Substitutions in a minibinder directed at a bacterial SHOCT domain-containing protein

Target sequence: MKHIFPIILLFLVGSCSTTTTHVGSVEKTENGHEYSIKETKTGFIVAGHYNEYQFVRNSKNGFIGCMRVINNAAREHAESMNKEIELPKWDEIEIIDHGRDIISAIMNVNCKHEYKFVNKQKGVVEKLTELKSLYDSGALTEQEYELSKKKLLSE

Starting binder sequence: GKKELIKKIIEILKRMIILTIIFLEIHSFLEKEKQDLYEEQKTSKNREEIIEKIFFVQDMIDDVSIDYIALFLENAIELDETLDKLEEA

This is the structural model for those sequences.
């Protein structure tokens, strides 16, 4: 067995690594996963990197993990801008690259999505319609309706 | 004798080189297929189907890699045993 380690070492030198695709400055989540954000005219792009140990390989779980990373980052970013976004369906998120390290059993996934700001006034109109329905039904007094309406229009 | 053991070592090394070349060709082909699927997902109306194909191709890459590692190690062990015999001769 004295020769086997030099032979194995010769072939290990050529190991590959997954390249993370970044769209801006790299930030880390609480769990140590990575993401980056690039502003656009109508929203922003989030690219993320997710990794996890997988004794039994499961590319779908890795993909779901990456989706969770970028959706969470996108929600927080939109909140900081006082904007609303629509979260994508699972199949609208782009897989940039993925792979599993055979030795470490770590699955790596890079994904991205462009999030679009949604019209805030569309939500206000819906809320006002519901408020009017309550007033028309007698559930609210005129004073309660006018105060709630003023509050909604000032938000 | 020594000459026969040296000939055996050369044969084992030839097999390991051939295995590696075959693996690299297959791996490169599968990686190209995966990259093509990544591009297709961007414009496809059947994104779920494309994503499932991506997962399947990755499973094939992993399987080929595991098989290659197993075959390589089998030959490395035989080489190690043959080198031990040569040192004793």
């Amino acid at each position: 067995m004295k020769h086997i380690f030099p032979i194995i070492l010769l072939f290990l030198v050529g190991s590959c690594s997954t390249t993370t695709t970044h769209v801006g400055s790299v930030e880390k989540t609480e769990n140590g996963h990575e993401y980056s954000i690039k502003e656009t005219k109508t929203g922003f792009i989030v690219a993320g990197h997710y990794n996890e140990y997988q004794f039994v390989r499961n590319s779908k779980n890795g993909f779901i993990g990456c989706m969770r990373v970028i959706n969470n980052a996108a929600r927080e970013h939109a909140e900081s801008m006082n904007k609303e976004i629509e979260l994508p369906k699972w199949d609208e998120i782009e897989i940039i690259d993925h792979g599993r390290d055979i030795i470490s059993a770590i699955m790596n996934v890079n994904c991205k999505h462009e999030y679009k700001f949604v019209n805030k006034q569309k939500g206000v109109v819906e809320k006002l319609t519901e408020l009017k329905s309550l007033y028309d039904s007698g559930a609210l007094t005129e004073q309660e309706y006018e105060l709630s309406k003023k509050k909604l229009l000032s938000e | 004798g020594k000459k026969e053991l040296i000939k055996k070592i050369i044969e084992i090394l030839k097999r390991m080189i051939i295995l590696t070349i075959i693996f690299l060709e297959i791996h490169s082909f599968l990686e190209k297929e995966k990259q093509d699927l990544y591009e297709e997902q961007k414009t496809s109306k059947n994104r779920e189907e494309i994503i499932e194909k991506i997962f399947f191709v990755q499973d094939m890459i992993d399987d080929v890699s595991i098989d290659y590692i197993a075959l390589f190690l089998e030959n490395a062990i035989e080489l190690d045993e043959t080198l031990d015999k040569l040192e004793e001769a």

All structures are models, and the effects on binding are estimated from them without experimental testing.

(1) Here M to Q at position 16 and D to K at position 80 are examined. Predicted binding is essentially unaffected relative to the starting binder, which remains the reference. Binder M16 only grazes target I7, whereas D80 hydrogen-bonds to the target backbone at M1, H3 and I4 and to the H3 side chain. Neither replacement keeps a stable contact. These bonds may be dispensable, or offset by a new salt bridge from binder D62 to target R100.

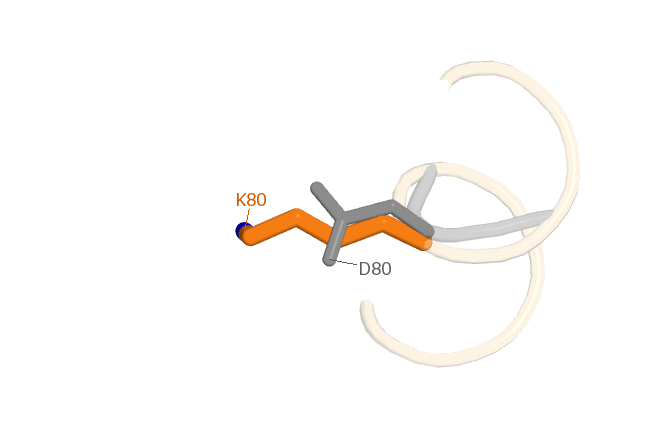
D to K at position 80, with the old binder overlaid on the new pose and no target residue near enough to draw; close-ups show old side chains gray, new ones orange and target residues blue. The close-ups each come from a single predicted structure, whose polar contacts are dashed; the text counts only contacts that most of the models share.

(2) The variant with M to S at position 16 and D to A at position 80 should bind about as well as the reference, which is retained. Binder S16 makes no lasting contact, and A80 rests against target H3 and I4 without the aspartate's hydrogen bonds. Together with variant 1, this suggests that neither position needs its original chemistry.

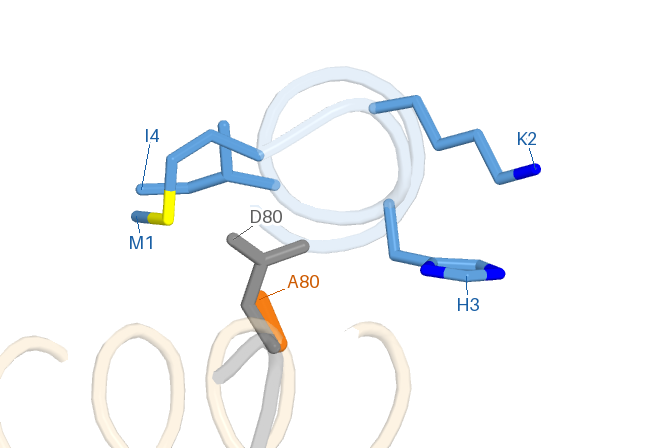
D to A at position 80, with target M1, K2, H3 and I4.

(3) Substituting Q to T at position 41 and D to Q at position 63 likely disfavors complex formation, and the reference stands. Binder Q41 lies against target E94 and I95 and hydrogen-bonds to the I95 backbone, while binder D63 forms a salt bridge with target R57. All of this is lost. Threonine is probably too short to reach the target strand and glutamine lacks the charge, but their effects cannot be separated.

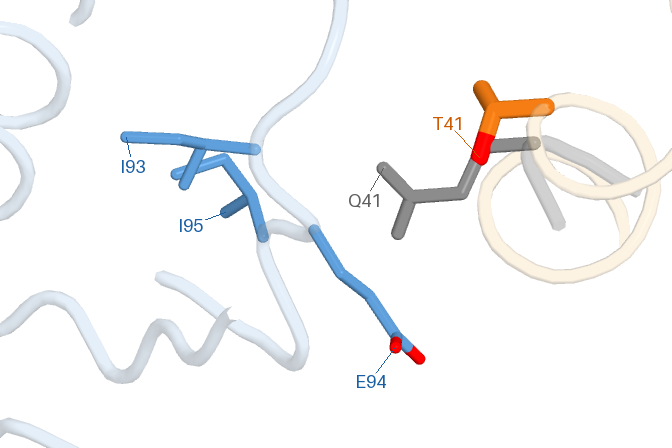
Q to T at position 41, with target I93, E94 and I95.

(4) Here F to Y at position 23 and I to K at position 51 are examined. Predicted binding is enhanced, and this variant becomes the reference. Position 23 stays out of stable contact. Binder K51, in the second helix, retains the isoleucine's packing against target W90, D91 and I95, reaches F63, and hydrogen-bonds to the backbone of D91 and I93. Lysine plausibly fits because its hydrocarbon stem covers nonpolar groups while its amine meets backbone carbonyls. It is the likelier contributor, although it is not tested alone.

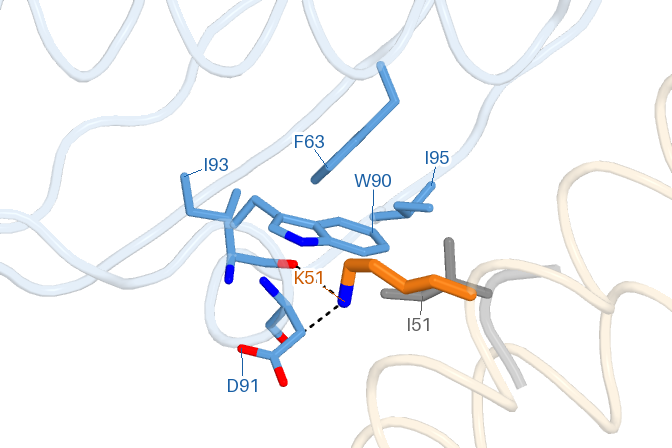
I to K at position 51, with target F63, W90, D91, I93 and I95.

(5) The variant with I to L at position 54 and Q to I at position 58 should bind far more avidly than the reference, and replaces it. Binder L54 makes less contact with target I95 than the isoleucine does, while I58 lies against target S59 and H98, as the glutamine does. Binder K42 regains a salt bridge to target E94, but K34 loses its own to target D97. A nonpolar residue at 58 may be easier to bury, yet the contacts do not account for so large a gain.

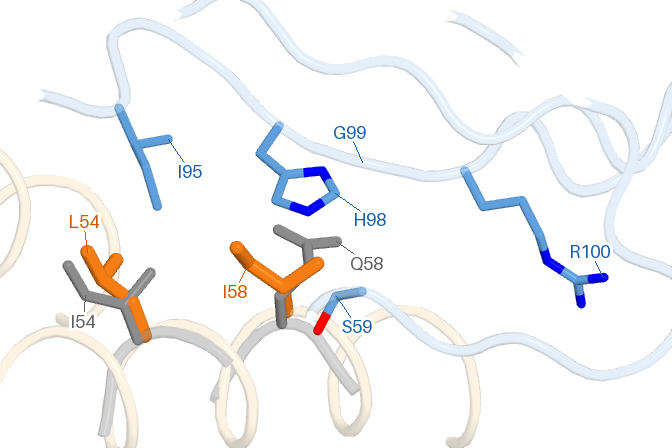
Q to I at position 58 and I to L at position 54, with target S59, I95, H98, G99 and R100.

(6) Substituting D to N at position 63 and D to S at position 84 likely disfavors complex formation, so neither is kept. Binder N63 offers target R57 a hydrogen bond in place of a salt bridge, and nearby binder D59 loses its own bridge to R57. Binder S84 gives up the aspartate's salt bridge to target K2 and hydrogen bond to H3. As in variant 3, removing negative charge beside basic target residues is a plausible cause.

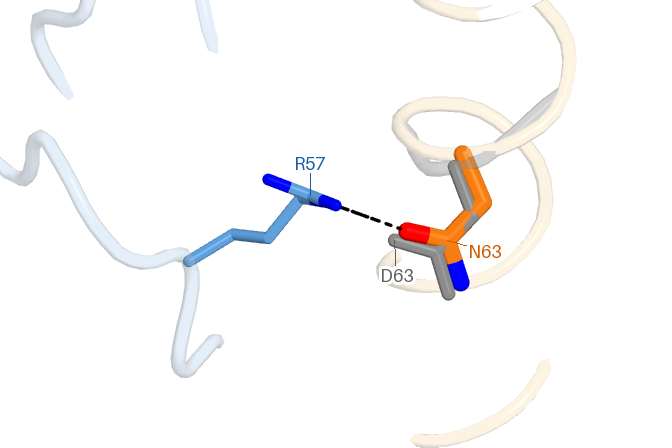
D to N at position 63, with target R57.

(7) Here E to K at position 39 and M to A at position 60 are examined. Binding is predicted to be largely unaffected, and the reference is unchanged. Neither position engages the target consistently before or after substitution, which probably explains why a charge reversal and a shortened side chain are tolerated.

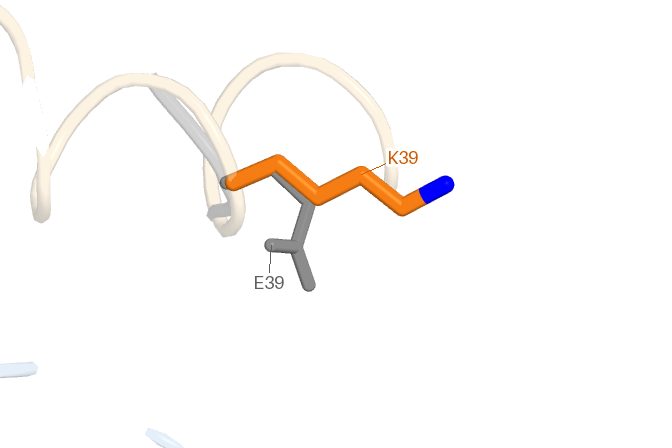
E to K at position 39, with no target residue near enough to draw.

(8) The variant with K to E at position 51 and L to I at position 83 should bind far less avidly than the reference and is discarded. No reliable binding pose emerges, so new contacts cannot be described. In the reference, binder L83 touches target H3, and K51 bonds to the target backbone at D91 and I93. Glutamate cannot donate those hydrogen bonds and would bring negative charge near target D91, making it the more probable cause.

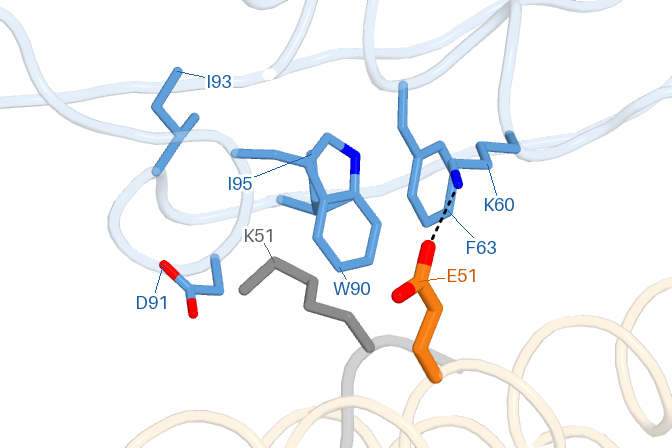
K to E at position 51, with target K60, F63, W90, D91, I93 and I95.

(9) Substituting K to V at position 42 and D to Q at position 59 likely disfavors complex formation strongly, and the reference is kept. The modeled pose is again too uncertain to interpret. In the reference, binder K42 pairs with target E94, while binder D59 pairs with target R57 and hydrogen-bonds to target S59. The K42 bridge is absent from the improved variant 4, so the loss of D59 may matter more.

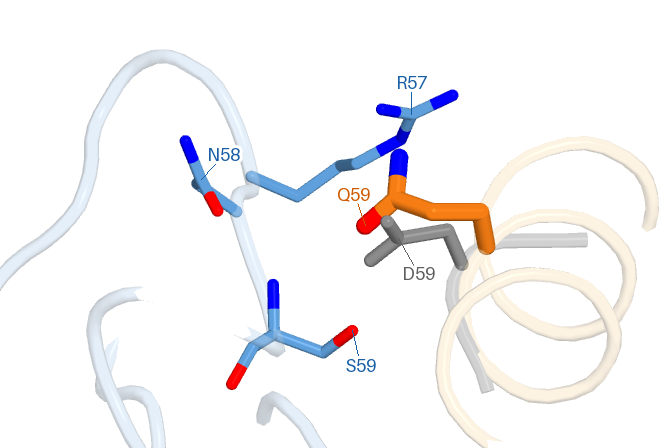
D to Q at position 59, overlaid on the reference pose, with target R57, N58 and S59.

(10) Here R to Y at position 47 and A to G at position 76 are examined. Predicted binding is greatly diminished, and neither is carried forward. Binder R47 lies along target D91 and E92, whereas Y47 scarcely reaches D91. Binder G76 loses most of the alanine's contact with target I4. Arginine's charge probably suits the acidic patch, and glycine may also loosen the binder's second helix.

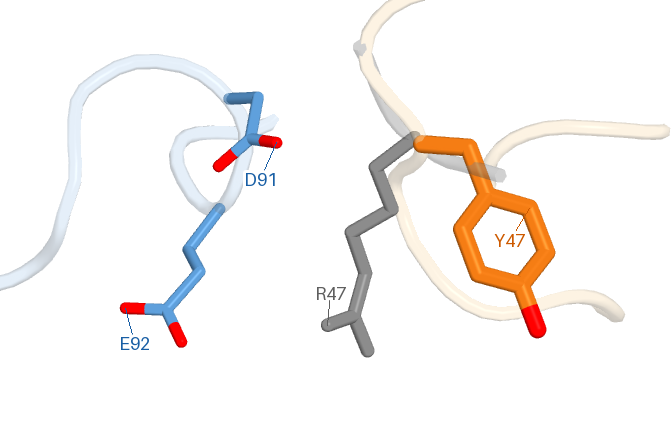
R to Y at position 47, with target D91 and E92.

(11) The variant with K to L at position 51 and I to Q at position 58 should bind far less avidly than the reference, which stays. Binder L51 still touches target F63, W90 and D91 but lacks the I95 contact and the backbone hydrogen bonds. The restored Q58 contacts target H98 and G99 rather than S59, and binder D59 no longer hydrogen-bonds to S59. Either substitution could be responsible, since each removes a residue introduced in an improved variant.

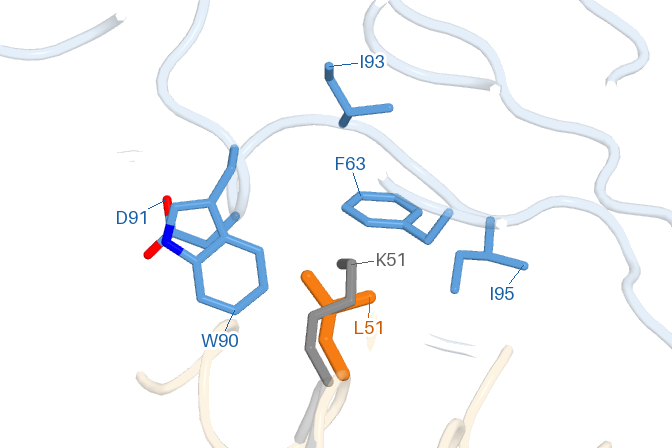
K to L at position 51, with target F63, W90, D91, I93 and I95.

(12) Substituting I to L at position 58 and D to W at position 59 likely disfavors complex formation strongly, leaving the reference in place. Binder L58 shifts from target S59 toward G99 while still touching H98. Binder W59 lies against target R57 but forfeits the salt bridge and the hydrogen bonds to S59. With variant 9, this suggests that the site needs a small acidic side chain, although leucine may share the cost.

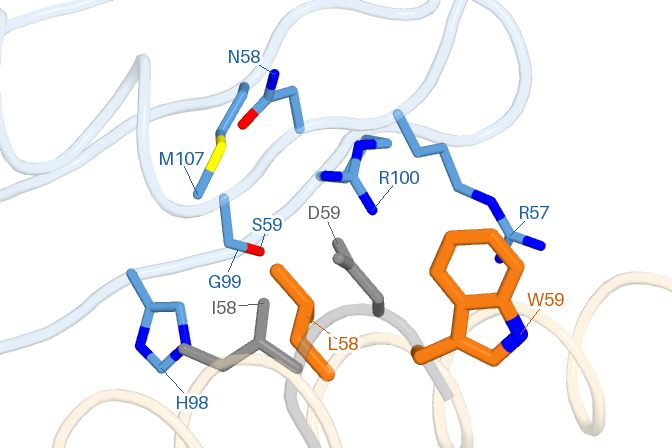
I to L at position 58 and D to W at position 59, with target R57, N58, S59, H98, G99, R100 and M107.

(13) Here L to V at position 54 and A to P at position 76 are examined. Predicted binding is diminished, and the reference is retained. Binder V54 makes firmer contact with target I95, and P76 touches target I7 as well as I4. The added packing does not explain the decline. Proline and valine both suit helices less well than the residues they replace, so distortion of the second helix is possible, consistent with binder D62 losing contact with target R100 and I102.

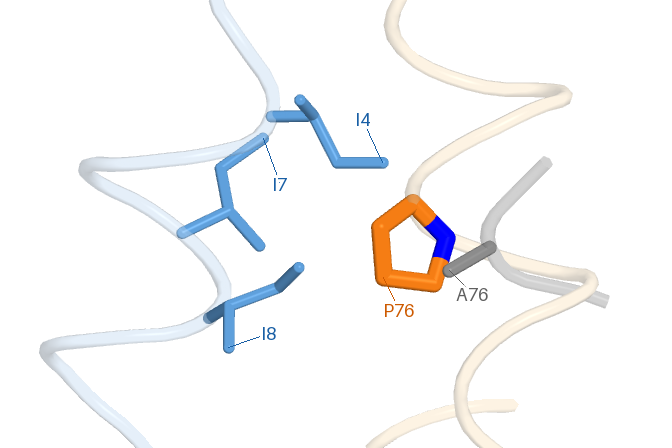
A to P at position 76, with target I4, I7 and I8.

(14) The variant with E to D at position 48 and F to M at position 72 should bind less avidly than the reference and is set aside. Binder D48 gains a hydrogen bond to target W90 but, like the glutamate, sits near the similarly charged target D91. Binder M72 retains contact with target F11 and loses I7. The aromatic ring may cover this nonpolar patch better, though aspartate's weaker helix preference could also contribute.

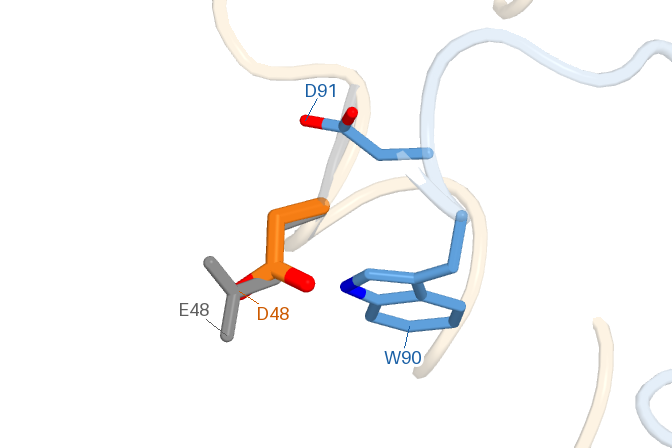
E to D at position 48, with target W90 and D91.

(15) Substituting K to F at position 51 and E to Y at position 52 likely disfavors complex formation, and the reference holds. Binder F51 touches the same target residues as lysine (F63, W90, D91 and I95) without its backbone hydrogen bonds. Binder Y52 exchanges a salt bridge to target K60 for packing against W90, which binder F55 no longer touches. Aromatic contact apparently cannot replace the lost polar interactions.

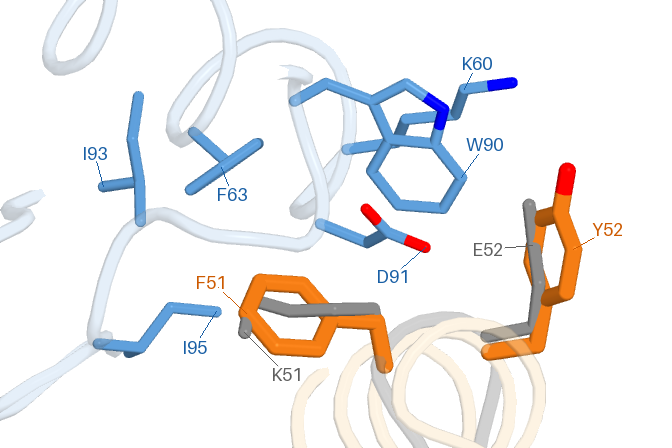
K to F at position 51 and E to Y at position 52, with target K60, F63, W90, D91, I93 and I95.

(16) Here F to L at position 55 and E to R at position 87 are examined. Predicted binding is greatly diminished, and neither is adopted. Binder L55 keeps the phenylalanine's neighbors, target S59, K60, F63 and W90, but the backbone hydrogen bond to S59 disappears. Binder R87 replaces a salt bridge to target K2 with a close approach of positive charges. Poorer filling of the aromatic site and charge repulsion may both contribute.

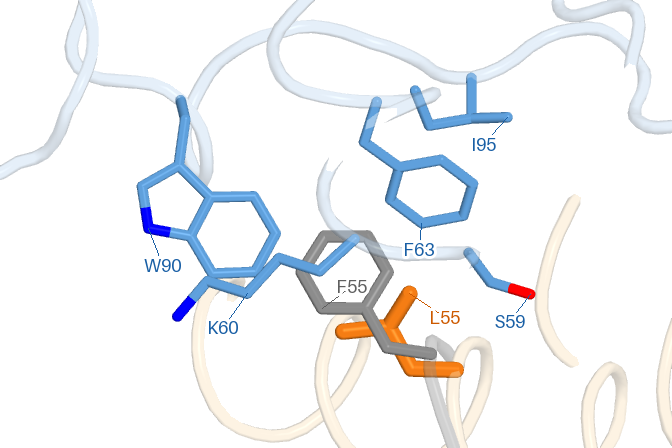
F to L at position 55, with target S59, K60, F63, W90 and I95.

The best design is variant 5, which carries F to Y at position 23, I to K at position 51, I to L at position 54 and Q to I at position 58. Its interface is modeled with confidence, and it is predicted to bind far better than the starting binder.

Final binder sequence: GKKELIKKIIEILKRMIILTIIYLEIHSFLEKEKQDLYEEQKTSKNREEIKEKLFFVIDMIDDVSIDYIALFLENAIELDETLDKLEEA

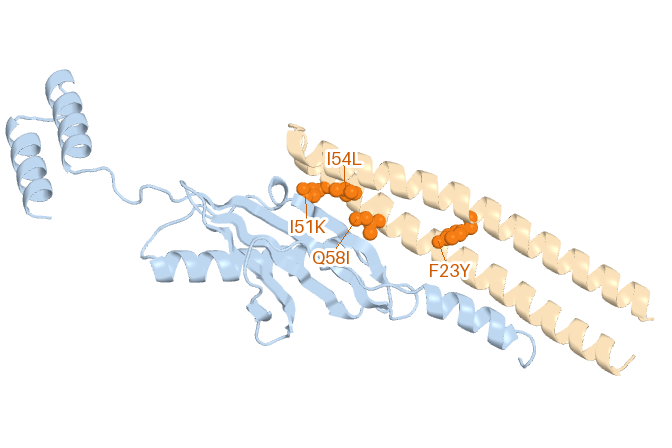
The final complex, with the target pale blue, the binder pale orange and side chains that differ from the start as orange spheres.

Because the substitutions come in pairs, preferences at single positions are inferences. At the site around target F63, W90 and I95, the predictions favor lysine at binder position 51, combining packing with backbone hydrogen bonds, and phenylalanine at 55. Close by, they favor leucine at 54 together with isoleucine at 58, which lies against target S59 and H98. Binder Y38 and Q41 supply hydrogen bonds to the backbone of the target strand.

Around this center, the predictions favor complementary charges: binder D59 and D63 at target R57, binder E52 at target K60, binder D84 and E87 at target K2, and binder R47 beside target D91 and E92. Nonpolar binder F72 and A76 suit target I4, I7 and F11, while positions 16, 39, 60 and 80 tolerate the replacements tried. The predictions argue against acidic or purely nonpolar residues at 51, neutralizing the aspartates facing target R57, positive charge at 87, and glycine or proline at 76.